Target, a putative bacterial pre-16S rRNA nuclease: MDRLMGLDVGDRTIGVAVSDLLMITAQGVTTIKRTNIKNDINELKKIIDEYKVTKIVAGLPKMLNGSVGIQGEKVLSFLEKLKKHVDLPIELEDERFTTSISERMLIDADVKRKKRKEVIDKLAAVHILSGYMQRIK

Starting binder, a nanobody (VHH): EVQLQESGGGLVQAGGSLRLSCAASGSSGRIIISGWYRQAPGKQREVVAVILSTGGLFYVDSVKGRFTISRDNAKNTVYLQMNSLKPEDTAVYYCNVVLDNRDNTIEWGKGTLVTVSS

Folding the sequences together gives this model.
């Protein structure tokens, strides 16, 4: 049985989602506040152990022309270091269009800015993971 | 134009259950995000649950394990199953959708009152 973990790696936070064991749904778990690479990876390892994760799906932000920009290079650098500390496959998912619509929805709902950020971070990871799961079916 | 109609609100005792429905009618448009929100008297509106067309789910922590959001594509209806209700869940519940059109239009329902008595 495979349980997938979705990651939205940002400058200040990492959004985390996990799938169910049948890979039908993806649900947000937490948002890690980044401090340093060692602590960030340790927080992820705790979640991997807790949920018995067998595969990681990370969002790769690309520019509109399809190339990897500065943010995407930061994500790849983080994933290279993560790969050295976990013995799990890491897949990439293109995330060019997923989170801006969710942000507009929450602004339109007049949700507090701080609460919006919490929701958006988790939803970004959910978008990445659920998009991947839909694509491989 | 899409119109949303919530139903299923009402008065229920603590520990009880209610199922809210949000039926979409009107001109065609694929729904890509649906959400439930609530606003208690004197408080700011908060997100309760979100469902993505891809199957992604979000719940606010206070309802995890008690509430389930789901969608019936054939009926173009989004549901919120609310179990183990608490007086703190008392609020007007609103649904919204984001449409897959040029403007990603956001449409809102008018709200349905849920009252949970102690």
């Amino acid at each position: 049985m495979d349980r997938l973990m979705g990651l939205d790696v940002g400058d200040r936070t990492i959004g985390v989602a996990v799938s169910d064991l049948l890979m039908i749904t993806a649900q947000g778990v937490t948002t890690i506040k980044r401090t340093n690479i060692k602590n960030d990876i340790n927080e992820l390892k705790k979640i991997i152990d807790e949920y018995k994760v067998t595969k990681i799906v990370a969002g790769l932000p690309k520019m509109l022309n399809g190339s990897v920009g500065i943010q995407g290079e930061k994500v790849l650098s983080f994933l290279e270091k993560l790969k050295k500390h976990v013995d799990l496959p890491i897949e990439l998912e293109d995330e060019r269009f997923t989170t801006s619509i969710s942000e507009r929805m929450l602004i339109d709902a007049d949700v507090k800015r701080k609460k919006r950020k919490e929701v958006i971070d988790k939803l970004a990871a959910v978008h990445i993971l659920s998009g991947y799961m839909q694509r491989i079916k | 134009e899409v119109q949303l109609q919530e139903s299923g609100g009402g008065l229920v005792q603590a520990g009880g259950s209610l199922r809210l429905s949000c039926a979409a009618s009107g001109s065609s448009g694929r729904i890509i995000i649906s959400g439930w929100y609530r606003q208690a008297p004197g408080k700011q509106r908060e997100v309760v649950a979100v469902i993505l067309s891809t199957g992604g789910l979000f719940y606010v922590d206070s309802v995890k394990g008690r509430f389930t959001i789901s969608r019936d594509n054939a009926k173009n209806t989004v549901y919120l199953q609310m179990n183990s209700l608490k007086p703190e869940d008392t609020a007007v519940y609103y649904c919204n959708v984001v449409l897959d059109n040029r403007d990603n239009t956001i449409e809102w329902g008018k709200g349905t009152l849920v009252t949970v008595s102690s």

Residues are numbered sequentially along each chain, without an antibody numbering scheme. All structures here were modeled, so every effect on binding is a prediction rather than a measurement.

The site combined a helical face of the target, including Ile101, Met105, Val119, Leu123 and His127, with a loop and strand around its Thr25 to Gly28. In the starting model, the binder's CDR2 reached both parts, while CDR1, CDR3 and several framework residues lay against the helical face. Each mutant was built on the incumbent, the best design up to that point, and compared with it.

## Mutant 1: Ile106Leu

In the Ile106Leu variant, predicted recognition of the target was poorer than in the incumbent. Ile106, in CDR3, had packed against target Asp108. Leucine kept that contact and reached target Met105 too, but elsewhere binder Val98 lost Met105, binder Ile32 lost target Ile101, and the backbone of binder Asp103 lost its hydrogen bond to target Arg104. Moving the side chain's branch point may have unsettled the neighboring loops. Ile106 stayed.

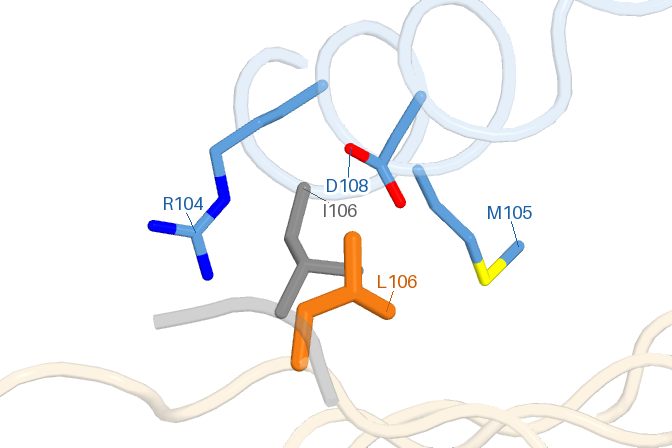
Ile106Leu beside target Arg104, Met105 and Asp108, with the old side chain in gray, the new one in orange and target residues in blue. Dashes in these pictures mark polar contacts in a single prediction; the discussion ignores those that don't recur across predictions.

## Mutant 2: Tyr59Leu

Carrying Tyr59Leu, the binder was expected to attach with about equal firmness. The CDR2 tyrosine had rested on target Gln27, which the shorter leucine only grazed. Binder Val50 meanwhile gained packing against target Leu123. The ring was apparently dispensable, or its loss was offset, and the edit was not kept.

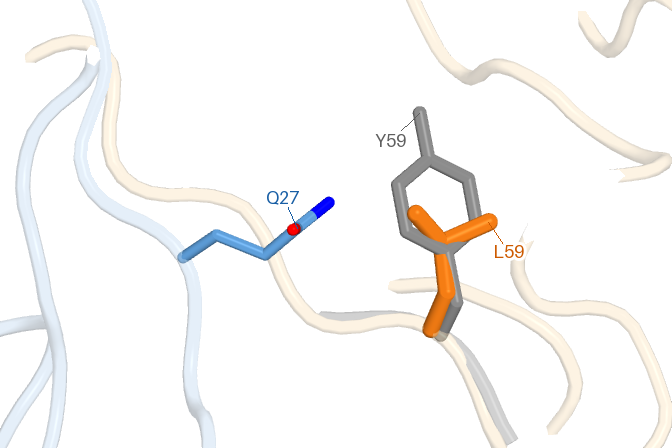
Tyr59Leu with target Gln27.

## Mutant 3: Ile32Leu

The Ile32Leu variant was predicted to bind about as well as the incumbent. Ile32, in CDR1, had touched target Ile101, whereas leucine found no consistent partner. That hydrophobic contact therefore seemed to contribute little. The incumbent was unchanged.

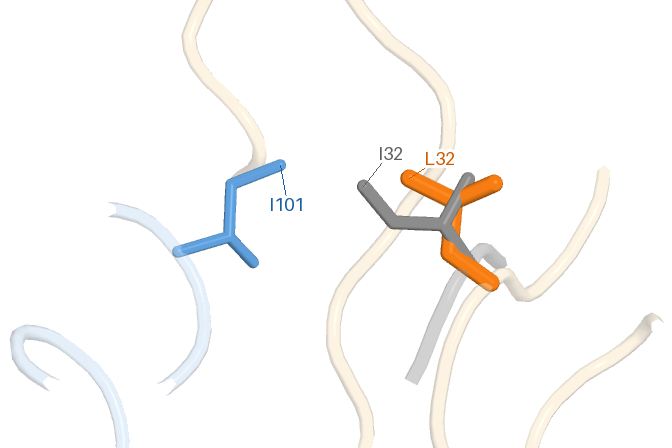
Ile32Leu with target Ile101.

## Mutant 4: Asp103Gln

Asp103Gln was flagged as a predicted affinity gain. Before and after, this CDR3 residue hydrogen-bonded to target Arg104 through its backbone, so the contacts did not explain the change. Removing a negative charge may have helped, since the aspartate had formed no salt bridge with the target. This mutant became the incumbent.

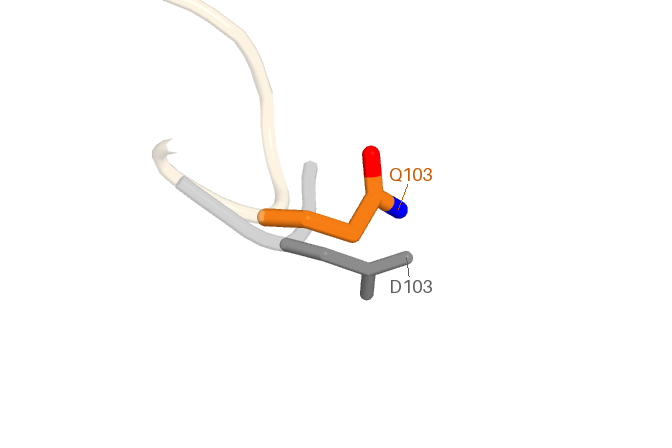
Asp103Gln, with no target residue close enough to be drawn.

## Mutant 5: Leu52Ile

Against the target, the Leu52Ile variant was computed to perform on par with the incumbent. Leu52, in CDR2, had packed against target Val126 and His127. Isoleucine held only His127, while binder Ile33 picked up target Ile101. A nonpolar side chain of the same size seemed an adequate substitute, but Leu52 stayed.

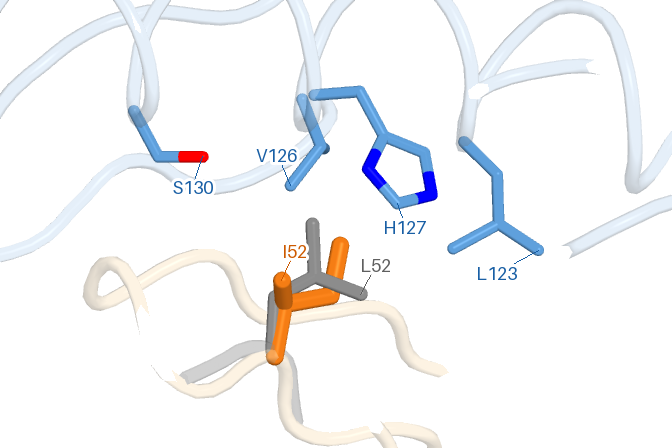
Leu52Ile among target Leu123, Val126, His127 and Ser130.

## Mutant 6: Gly55Asn

With Gly55Asn, modeled recognition of the target improved over the incumbent. The CDR2 glycine had made a backbone-to-backbone hydrogen bond with target Ala26. Asparagine preserved it and added packing against target Thr25. Asparagine tolerates many of the backbone shapes that glycine adopts, so it plausibly supplied contact surface without straining the loop. The gain came even though binder Lys64 now lay near the like-charged target Lys122. The edit was carried forward alongside Asp103Gln.

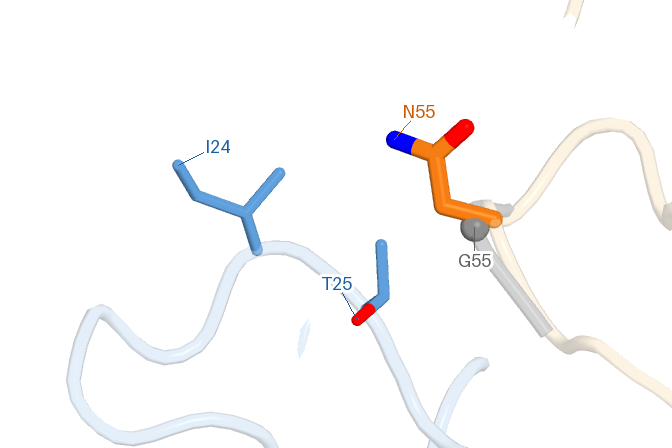
Gly55Asn beside target Ile24 and Thr25.

## Mutant 7: Gln103Leu

With Gln103Leu, the binder was expected to hold the target about as firmly as before. The backbone hydrogen bond to target Arg104 persisted, and neither side chain made a contact of its own. A polar and a nonpolar residue thus served equally, consistent with the earlier gain coming from removal of the aspartate. Gln103 was retained.

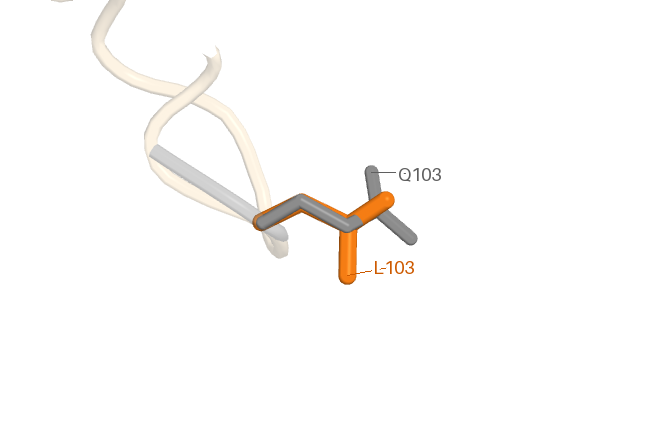
Gln103Leu, with no target residue near enough to appear.

## Mutant 8: Leu52Gln

The Leu52Gln variant was predicted to bind far less tightly than the incumbent. Glutamine packed against target His127 as leucine had, and added a hydrogen bond to target Ser130. The likely cost was placing an amide beside the target's nonpolar Leu123 and Val126, where the new bond may not have repaid the loss of contact with water. The edit was dropped.

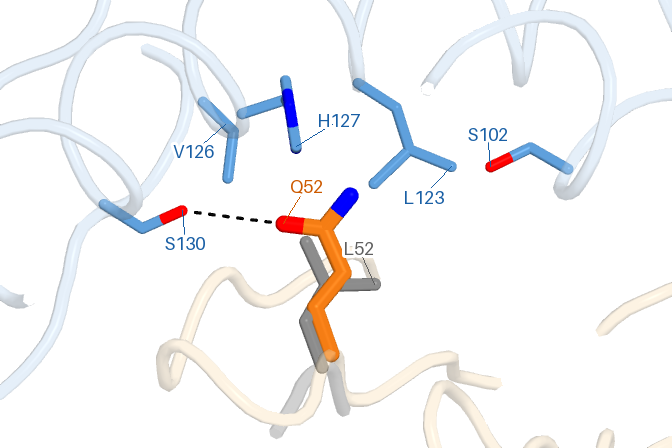
Leu52Gln among target Leu123, Val126, His127 and Ser130.

## Mutant 9: Thr54Asp

Thr54Asp was flagged as a large predicted loss of affinity. Thr54, in CDR2, had hydrogen-bonded to target Ser130 and packed against both Ser130 and Gln134. The mutant could not be placed reliably on the target, so its contacts were unknown. Threonine offers a hydroxyl that can donate a hydrogen bond and a methyl for packing, and a charged carboxylate probably replaced neither. Thr54 stayed.

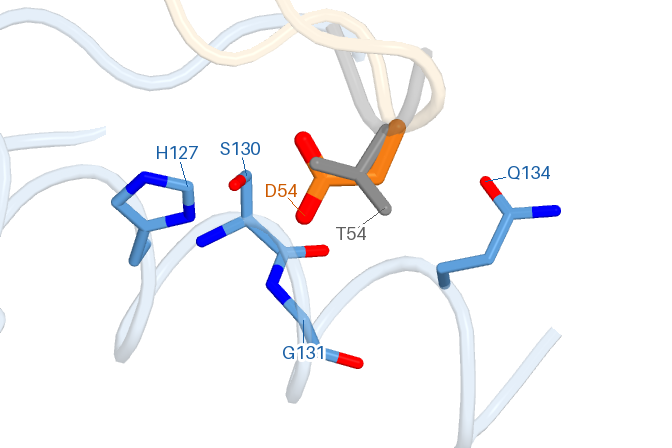
Thr54Asp laid onto the earlier design's pose, near target His127, Ser130, Gly131 and Gln134.

## Mutant 10: Val50Leu

In the models, the Val50Leu variant performed about as well as the incumbent. Val50, in CDR2, had packed against target Met105. The longer leucine also reached target Leu123, but binder Phe58 lost its own contact with that residue. Hydrophobic packing appeared to have been redistributed with no net gain, and the edit was set aside.

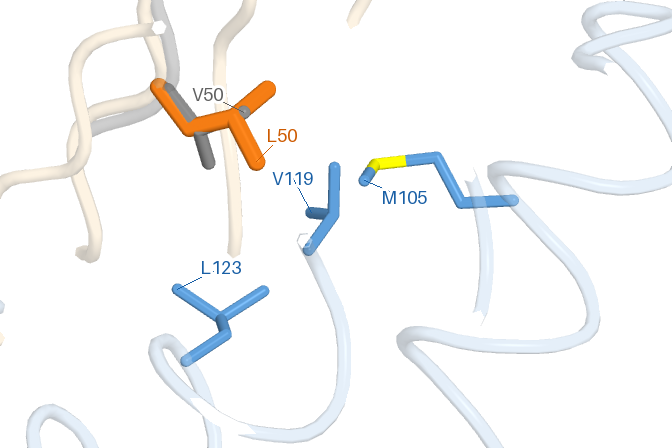
Val50Leu with target Met105, Val119 and Leu123.

## Mutant 11: Tyr59Phe

For Tyr59Phe, predicted recognition roughly equaled that of the incumbent. Phenylalanine lay against target Gln27 just as tyrosine had, suggesting that the hydroxyl added little. Tyr59 remained.

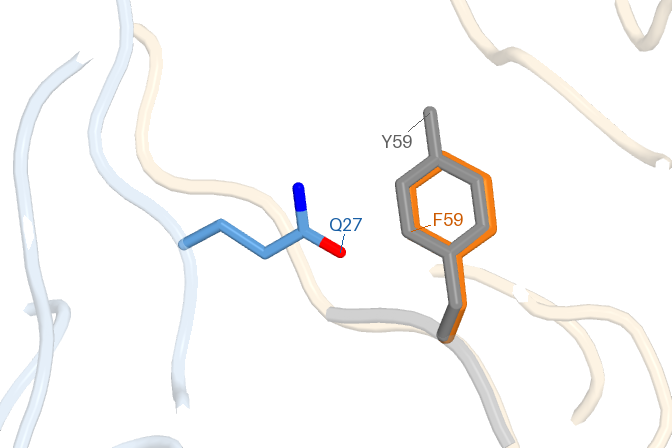
Tyr59Phe with target Gln27.

## Mutant 12: Leu57His

Carrying Leu57His, the binder was expected to attach less firmly. Histidine reproduced the contacts of this CDR2 leucine, packing against target Thr25 and Gln27 and pairing backbone to backbone with target Ala26 and Gly28. However, nearby binder Asn55 lost both its packing on Thr25 and its hydrogen bond to Ala26. The rigid, more polar ring may have shifted that part of the loop. Leu57 was kept.

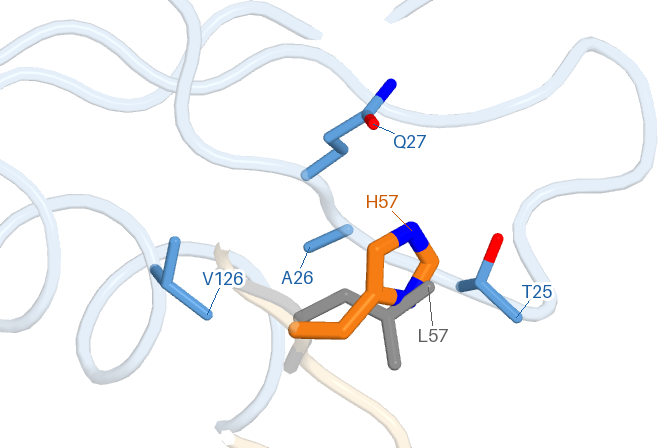
Leu57His beside target Thr25, Ala26, Gln27 and Val126.

## Mutant 13: Tyr59Glu

The Tyr59Glu variant was predicted to bind less tightly than the incumbent. Packing against target Gln27 gave way to a hydrogen bond, and binder Lys64 no longer sat close to target Lys122. Neither that bond nor the separation of like charges was enough. Since leucine and phenylalanine had both been tolerated, the introduced charge or the loss of nonpolar surface was the likelier cause. The edit was discarded.

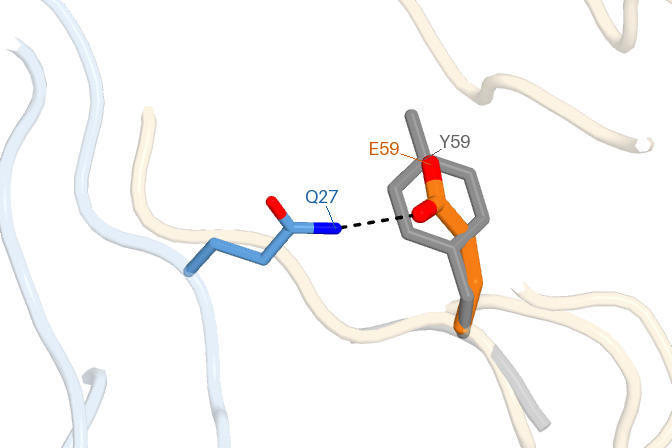
Tyr59Glu with target Gln27.

## Mutant 14: Leu52Asp

Leu52Asp was flagged as a large drop in computed affinity. Aspartate retained leucine's packing against target His127 and hydrogen-bonded to both His127 and Ser130. Binder Arg45, Val47 and Val98 also gained contacts, with target Ala109, Leu106 and Ile101 respectively. As with glutamine, the cost of burying a polar group, this time a charged one, probably outweighed the additions. Leu52 stayed.

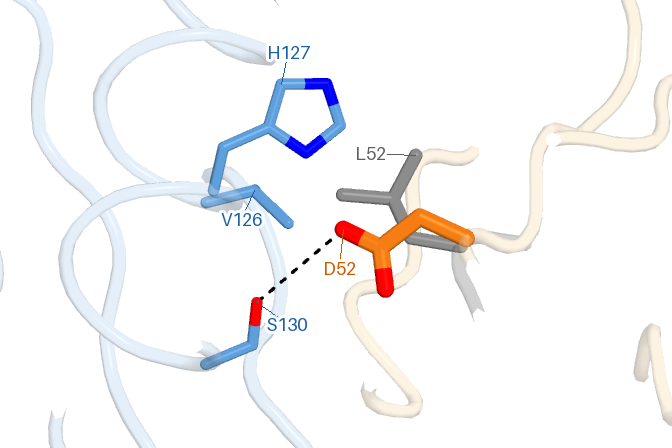
Leu52Asp beside target Val126, His127 and Ser130.

## Mutant 15: Phe58Leu

Against the target, the Phe58Leu variant was predicted to outperform the incumbent. Both side chains at this CDR2 position packed against target Val119, Lys122 and Leu123, so the contacts alone gave no explanation. The smaller, more flexible leucine may have fitted the helix surface more comfortably than a flat ring. This mutant became the incumbent.

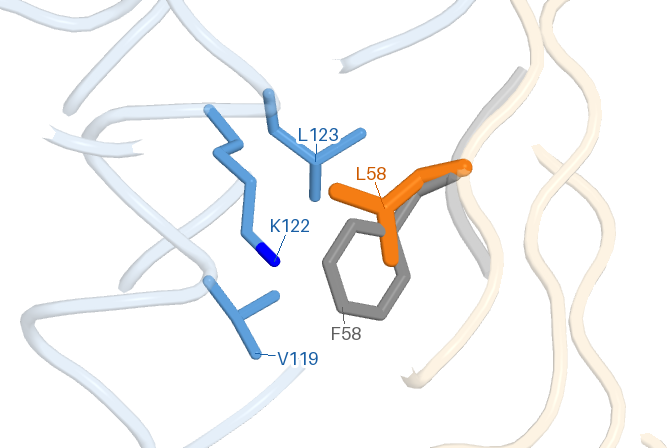
Phe58Leu against target Val119, Lys122 and Leu123.

## The best design

The best design carried Gly55Asn/Phe58Leu/Asp103Gln. It was predicted to bind far better than the starting nanobody, and its interface was modeled with confidence.

Final sequence: EVQLQESGGGLVQAGGSLRLSCAASGSSGRIIISGWYRQAPGKQREVVAVILSTNGLLYVDSVKGRFTISRDNAKNTVYLQMNSLKPEDTAVYYCNVVLDNRQNTIEWGKGTLVTVSS

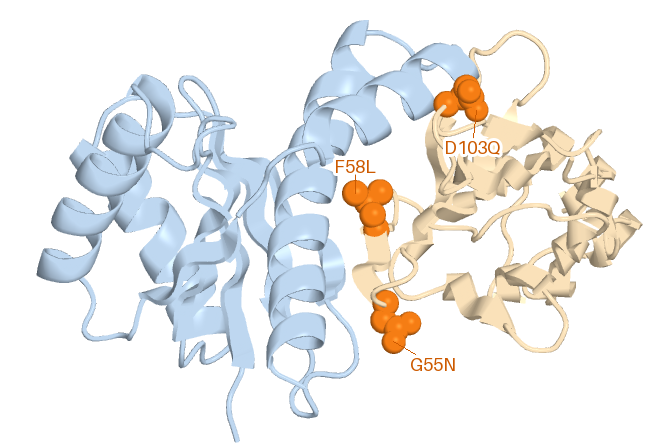
The whole final complex, with the target in pale blue, the binder in pale orange and the side chains that differ from the start as orange spheres.

## What this target wants

The predictions favored an interface centered on CDR2. Against the target's helix, binder position 52 needed a nonpolar side chain, leucine or isoleucine, at His127. Position 58 did better with leucine than phenylalanine against target Val119, Lys122 and Leu123, and position 50 accepted valine or leucine. Threonine suited position 54, bonding to target Ser130.

Along the target's Thr25 to Gly28 stretch, the models favored backbone pairing supported by side-chain packing from binder Asn55 and Leu57, with an uncharged, largely nonpolar residue at 59. In CDR3, they preferred isoleucine to leucine at 106 and a neutral residue at 103, whose backbone bonded to target Arg104. Binder framework residues Tyr37, Gln44, Val47 and Trp108 also contacted the target but were not varied.

The predictions argued against glutamine or aspartate at binder position 52, acidic residues at 54, 59 and 103, and histidine at 57. At 52 and 59, polar replacements fared worse despite making new hydrogen bonds, so nonpolar side chains were the favored choice there.